# Changing a minibinder against PatD

The target is the heterocyst frequency control protein PatD.

Target sequence: MTFTATVDALHAYTQQLAQFQGDLGQADILQQAKELQRFFNQTLWPNINQLELSQNQPQWRSAITEMHRHMRLLAVEVNFIQSARQSRTYQQRLGQISHRLEQLQGFTQVLITLCAQ

Starting binder: MSEEERRELREQIEELVRKARELVVEIRDSAARMREIAEGGGDEDAALFLRSGARSNEAYALMLERTIEEGEEEEAEL

This is the structural model for those sequences.
Amino acid sequence: MTFTATVDALHAYTQQLAQFQGDLGQADILQQAKELQRFFNQTLWPNINQLELSQNQPQWRSAITEMHRHMRLLAVEVNFIQSARQSRTYQQRLGQISHRLEQLQGFTQVLITLCAQ
Amino acid sequence: MSEEERRELREQIEELVRKARELVVEIRDSAARMREIAEGGGDEDAALFLRSGARSNEAYALMLERTIEEGEEEEAEL
Repeated sequence: MTFTATVDALHAYTQQLAQFQGDLGQADILQQAKELQRFFNQTLWPNINQLELSQNQPQWRSAITEMHRHMRLLAVEVNFIQSARQSRTYQQRLGQISHRLEQLQGFTQVLITLCAQ
Repeated sequence: MSEEERRELREQIEELVRKARELVVEIRDSAARMREIAEGGGDEDAALFLRSGARSNEAYALMLERTIEEGEEEEAEL
């Protein structure tokens, strides 16, 4: 895995997060979450987990660990949509998914910044 | 409401409560770790994001605790 491939994967992931957030409530949320998870597991994670920075490696390691946890949190929060029976509850859970996606975007920006040193 | 409907509602509430309890634990641990990363120095914009995100996650955990309490009260009345 190369440094360039990692930066490309981070930018691609950013675009997928933004698209998912923009399509909330209009598209199949479970399917969107599955596609995001597949990209994370198959493309993003192998690159960010293997990369060793000469500076800020502890911060890099901590940030990717929390990003991985946030993907697990997203999966749980998406499943809460499946149990929502009331419009108010559904809208509240959509809002929380949107906030989770914003936090994932923030972590991704942290990683991009660390890559730029 | 029928007995079958009451039983199904009780089971649904129990599952929601279980998932919410697990989520509260993970969210609070994540908020603590985000604060630790922010304390470790580095980029100031990243630190601001991490502290703000930690506060947001702590507020969400409090909301989930209220959801758990309400679910337990509803279950007890079934």

Every structure and every shift in binding described here is a computed prediction rather than a measurement.

## 1. S30P+F49K

Q: What happens to predicted affinity when S30P+F49K is introduced into the binder?

A: It falls sharply, so the starting design remains the incumbent, the best so far and the base for the next candidate. In binder helix 1, proline loses the hydrogen bond from S30 to target E66. In helix 2, F49 lies against target Q103, G106, F107 and V110, while lysine keeps only V110. The binder also shifts. Helix strain, lost aromatic packing or both could be responsible.

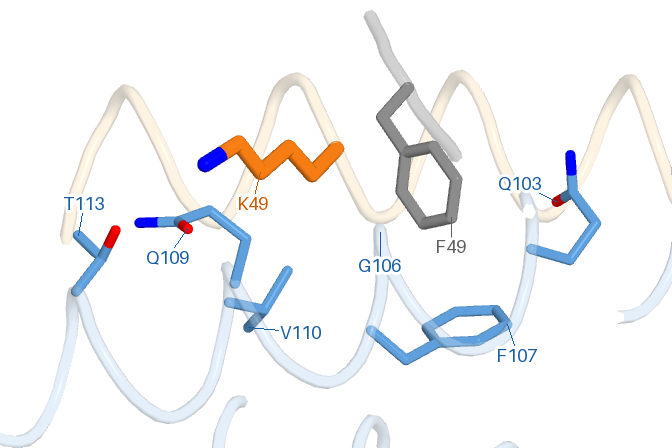
F49K near target F107 and V110, with the old side chain gray, the new one orange and target residues blue. In every panel, a dashed line is a polar contact in that particular model; a bond that most other predictions lack is treated as absent in the text.

## 2. S30M+G53H

Q: Is S30M+G53H likely to make the binder stickier?

A: No, it is predicted to be far less sticky, and no reliable binding arrangement emerges. Both changes enlarge small residues: S30 bonds to target E66, and G53 in helix 2 grazes target Q103. Crowding is plausible at either site.

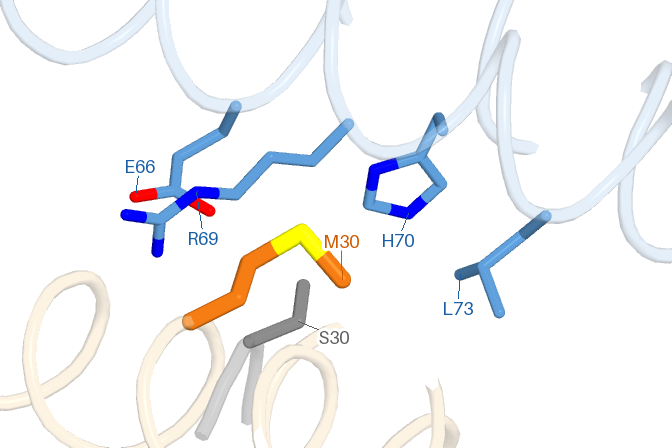
S30M near target E66, R69, H70 and L73.

## 3. M34W+Y60H

Q: Does M34W+Y60H retain less predicted affinity than the incumbent?

A: Yes, far less. In helix 1, tryptophan keeps methionine's contact with target F107 and adds target E66 and H70. In helix 2, histidine trades tyrosine's contacts with target E77 and Q96 for a hydrogen bond to target H99. Binder D29 also loses its salt bridge to target R69. Neither change can be blamed alone.

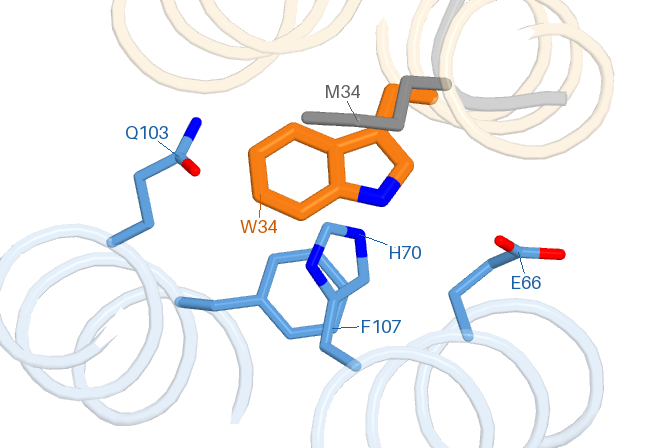
M34W near target E66, H70, Q103 and F107.

## 4. S30R

Q: Does modelled binding survive S30R intact?

A: No, it weakens greatly. Serine bonds to target E66, and arginine might seem a good partner for that acid, yet the binder can no longer be placed reliably. The long side chain probably lacks room, and it brings positive charge near target R69.

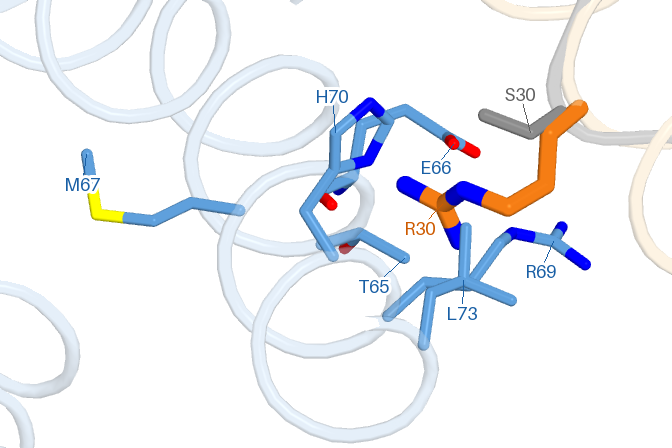
S30R, overlaid on the incumbent's pose, near target E66, R69 and H70.

## 5. S30Q

Q: Tighter or looser binding after S30Q?

A: Much looser, by prediction, again without a dependable structure. Glutamine can form hydrogen bonds, as serine does with target E66, so polarity alone seems insufficient here.

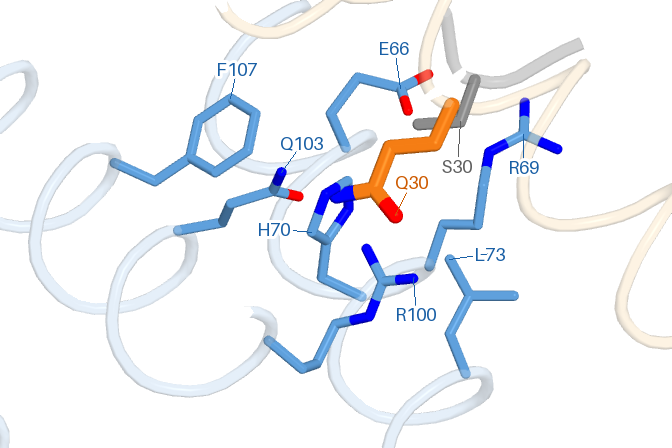
S30Q, overlaid on the incumbent's pose, near target E66, R69, H70 and L73.

## 6. E26W+G41T

Q: What happens to affinity with E26W+G41T?

A: Predicted affinity falls. E26 in helix 1 forms salt bridges with target R69 and R72. Tryptophan rests against the latter and has a backbone hydrogen bond with the former, but cannot offset their charge. Loop position 41 skims the target before and after, and binder F49 loses contact with target Q103 and F107. Lost charge pairing is a plausible cause, though it is not isolated.

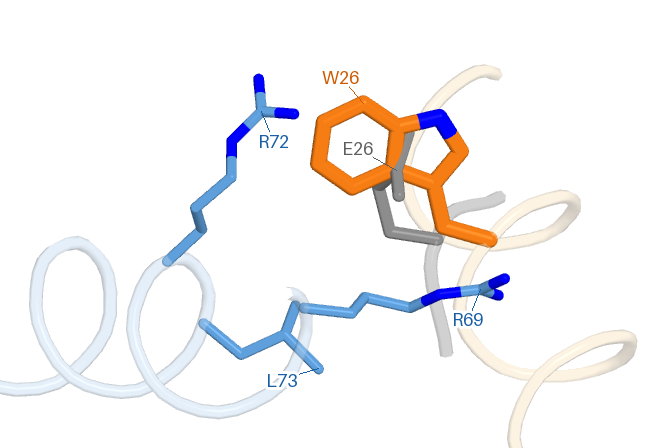
E26W near target R69, R72 and L73.

## 7. S56D+N57L

Q: Is S56D+N57L likely to make the binder stickier?

A: No, predicted binding is about unchanged, and the incumbent stays. In helix 2, leucine gives up the hydrogen bonds from N57 to target R100 and Q103. Position 56, previously just brushing target Q103, gains a hydrogen bond to target H99. Gain and loss may cancel.

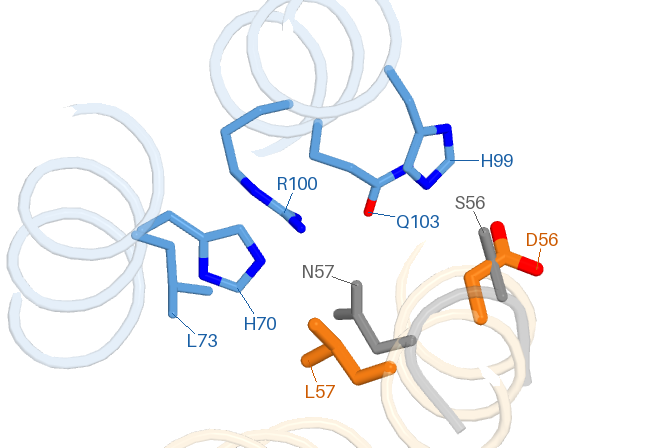
S56D+N57L near target H99, R100 and Q103.

## 8. N57S

Q: Does N57S retain less predicted affinity than the incumbent?

A: Yes, it retains less. Serine loses asparagine's hydrogen bonds to target R100 and Q103, apparently being too short to reach. This suggests that in the previous candidate D56, or the bulk of leucine, makes up for the same loss.

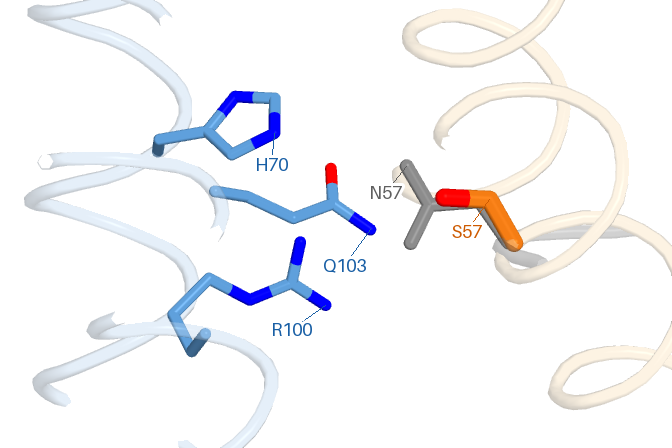
N57S near target H70, R100 and Q103.

## 9. Q12R+I37V

Q: Does modelled binding survive Q12R+I37V intact?

A: Yes, and it improves greatly, making this the new incumbent. In helix 1, I37 meets target S62, whereas the smaller valine nestles against target P58, Q59 and S62. The binder shifts, bringing its L16 onto target V76 and N79 and its A20 onto target F80, while its D29 loses the salt bridge to target R69. Position 12 has no lasting contact in either form, so valine is the likelier cause, though neither change is tested alone.

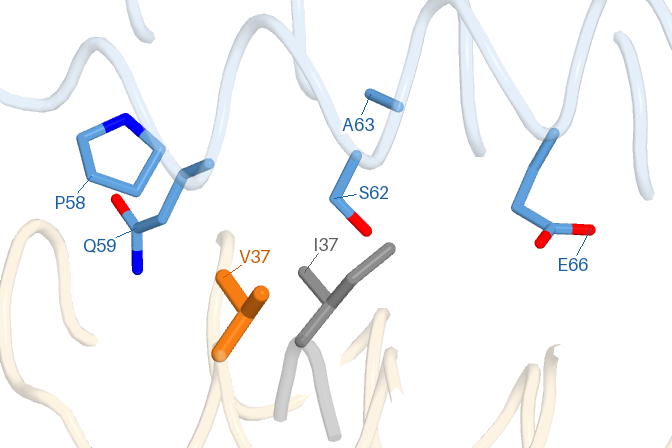
I37V near target P58, Q59 and S62.

## 10. S30T

Q: Tighter or looser binding after S30T?

A: Far looser, by prediction, with no trustworthy placement of the binder. Threonine keeps the hydroxyl that serine offers target E66 and adds only a methyl group. That branch appears to be too much for a snug site.

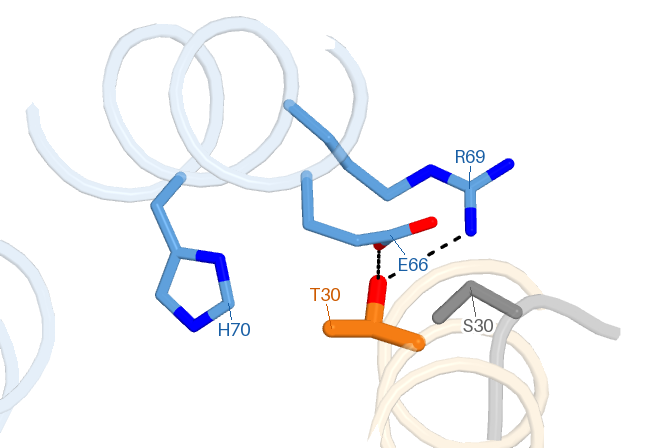
S30T near target E66, R69 and H70.

## 11. K19E

Q: What happens to affinity when K19E is introduced?

A: Predicted affinity rises, and K19E joins the incumbent. In helix 1, lysine hardly reaches target V76, while glutamate settles against it. Negative charge may also suit a target helix that carries R69 and R72, although no new salt bridge appears at this step.

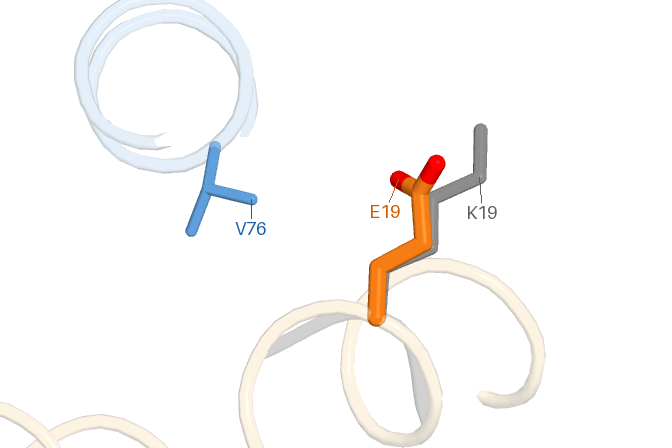
K19E beside target V76.

## 12. V37M+Y60K

Q: Is V37M+Y60K likely to make the binder stickier?

A: No, it is predicted to be less sticky. Methionine touches target S62 and A63 but loses valine's contacts with target P58 and Q59. Y60 lies against target L73, E77 and Q96 and hydrogen-bonds to that glutamate, whereas lysine meets only target H99. The binder shifts, and either change could account for the decline.

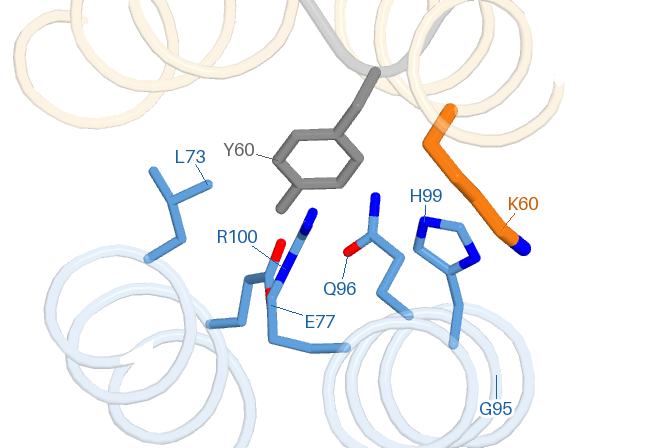
Y60K near target L73, E77, Q96 and H99.

## 13. L16H

Q: Does L16H retain less predicted affinity than the incumbent?

A: No, it retains about the same, and the incumbent stays. Leucine contacts target V76, N79 and F80. Histidine gives up target V76 but adds a hydrogen bond to target N79, and binder V17 reaches target F80. The trade appears even.

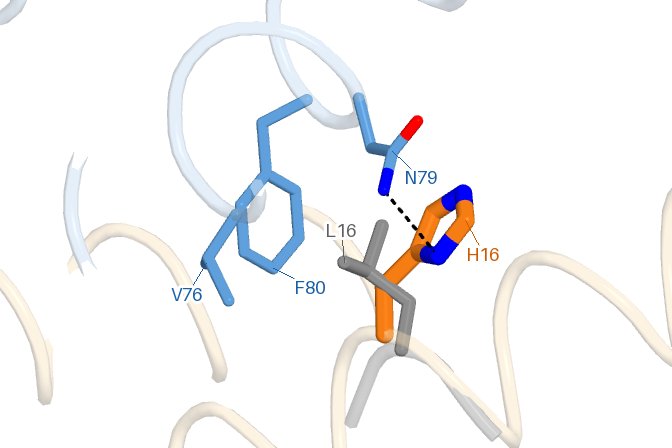
L16H near target V76, N79 and F80.

## 14. L16V+Y60I

Q: Does modelled binding survive L16V+Y60I intact?

A: Yes, essentially intact, but the pair is not adopted. Valine keeps leucine's target partners. Isoleucine loses tyrosine's hydrogen bond to target E77, yet stays against target L73 and reaches target R100. Unlike H60 and K60, it is nonpolar, which hints that hydrophobic contact matters more here than the bond.

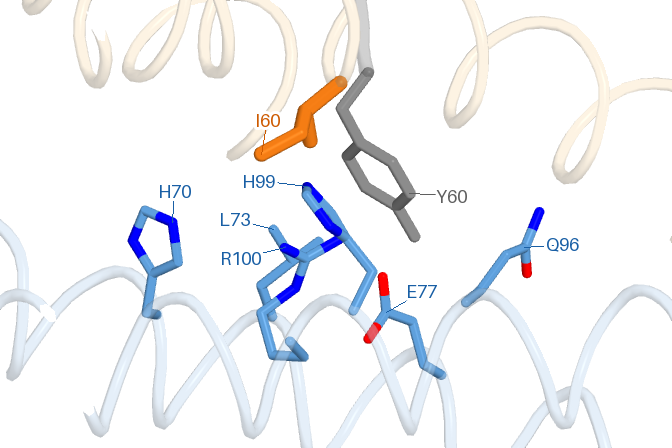
Y60I near target L73, E77 and R100.

## 15. L16Y+L23F

Q: Tighter or looser binding after L16Y+L23F?

A: Predicted binding is much looser. Tyrosine leaves target V76 and N79, contacting target F80 and R93. Further along helix 1, phenylalanine keeps target L73 and V76 but exchanges target R72 for E77 and F80. The binder shifts, and its V37 loses target P58. One or both rings may be too bulky for the incumbent's fit.

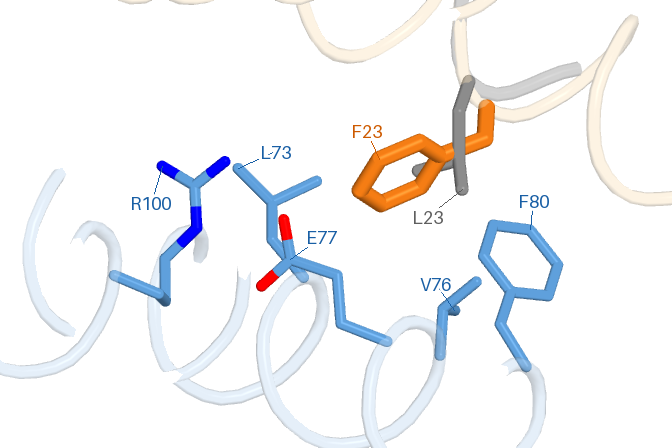
L23F near target L73, V76, E77 and F80, with the old binder overlaid on the new pose.

## 16. A46V

Q: What happens to affinity with A46V?

A: Predicted affinity holds steady, and alanine stays. From helix 2, valine firms up alanine's faint contacts with target Q59, V110 and L114. However, binder loop residue D43 loses target L114, which may offset the gain.

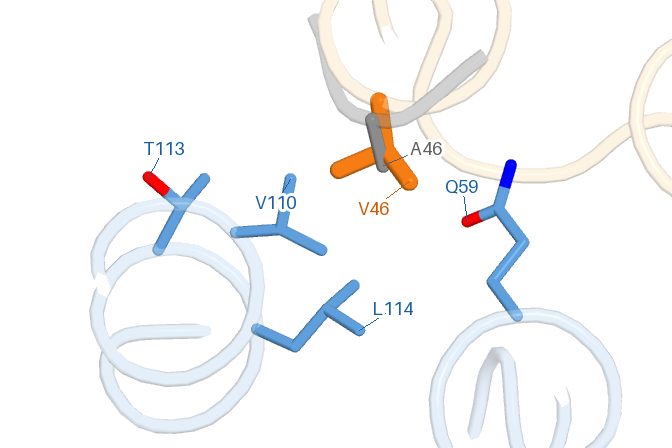
A46V near target Q59, V110 and L114.

## 17. I27L

Q: Is I27L likely to make the binder stickier?

A: No, predicted binding is about the same, and the incumbent stays. In helix 1, leucine keeps target L73 but loses target R69. Binder S30 also loses its hydrogen bond to target E66 without evident cost, suggesting that serine's small size matters more than that bond.

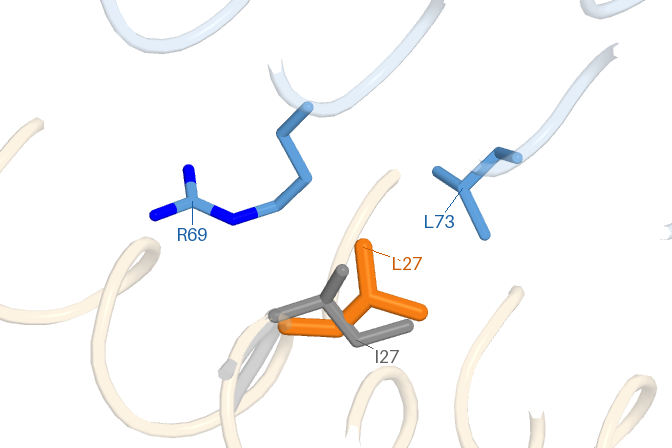
I27L near target R69 and L73.

## 18. L16H+G71V

Q: Does L16H+G71V retain less predicted affinity than the incumbent?

A: No, it holds more and becomes the incumbent. Histidine keeps target V76 and N79, bonds to the latter and releases target F80. In helix 2, valine covers that same phenylalanine, which glycine scarcely reaches. Since L16H alone is neutral on the same incumbent, the gain points to G71V, either by itself or together with histidine.

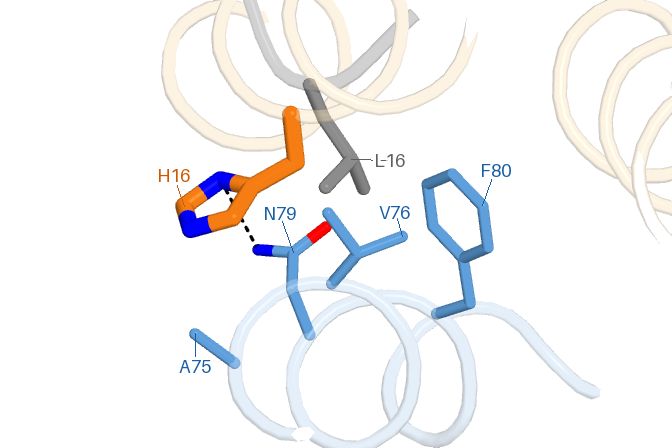
L16H near target A75, V76, N79 and F80.

## The final design

The best design carries Q12R+L16H+K19E+I37V+G71V. It is predicted to bind far better than the start, with a confidently modelled interface.

Final binder: MSEEERRELRERIEEHVREARELVVEIRDSAARMREVAEGGGDEDAALFLRSGARSNEAYALMLERTIEEVEEEEAEL

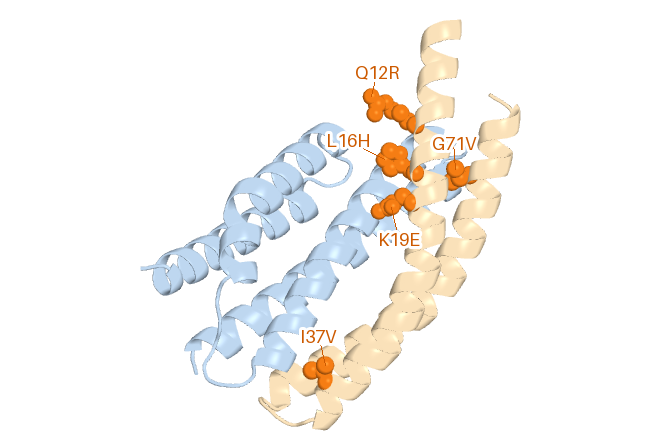
The final complex, with the target pale blue, the binder pale orange and side chains that differ from the start as orange spheres.

## What PatD wants from a binder

Along binder helix 1, the predictions favor compact side chains and negative charge. Serine at 30 is the clearest preference, since even threonine is very costly. Glutamates at 19 and 26 suit the target's arginines: in the final model both pair with target R72, and E26 also pairs with target R69. Valine at 37 fits beside target P58, Q59 and S62, although its benefit is seen only together with Q12R.

Along helix 2, they favor valine at 71 against target F80, tested alongside H16, and asparagine over serine at 57. Binder F49 covers target F107 and V110, while tyrosine or perhaps isoleucine at 60 covers target L73. The evidence for both positions comes from paired changes. Binder position 16 accepts leucine, histidine or valine.

The predictions argue most firmly against enlarging position 30. Paired changes also counsel caution with proline there, large rings at 16, 23, 26 or 34, methionine at 37, lysine at 49, and histidine or lysine at 60.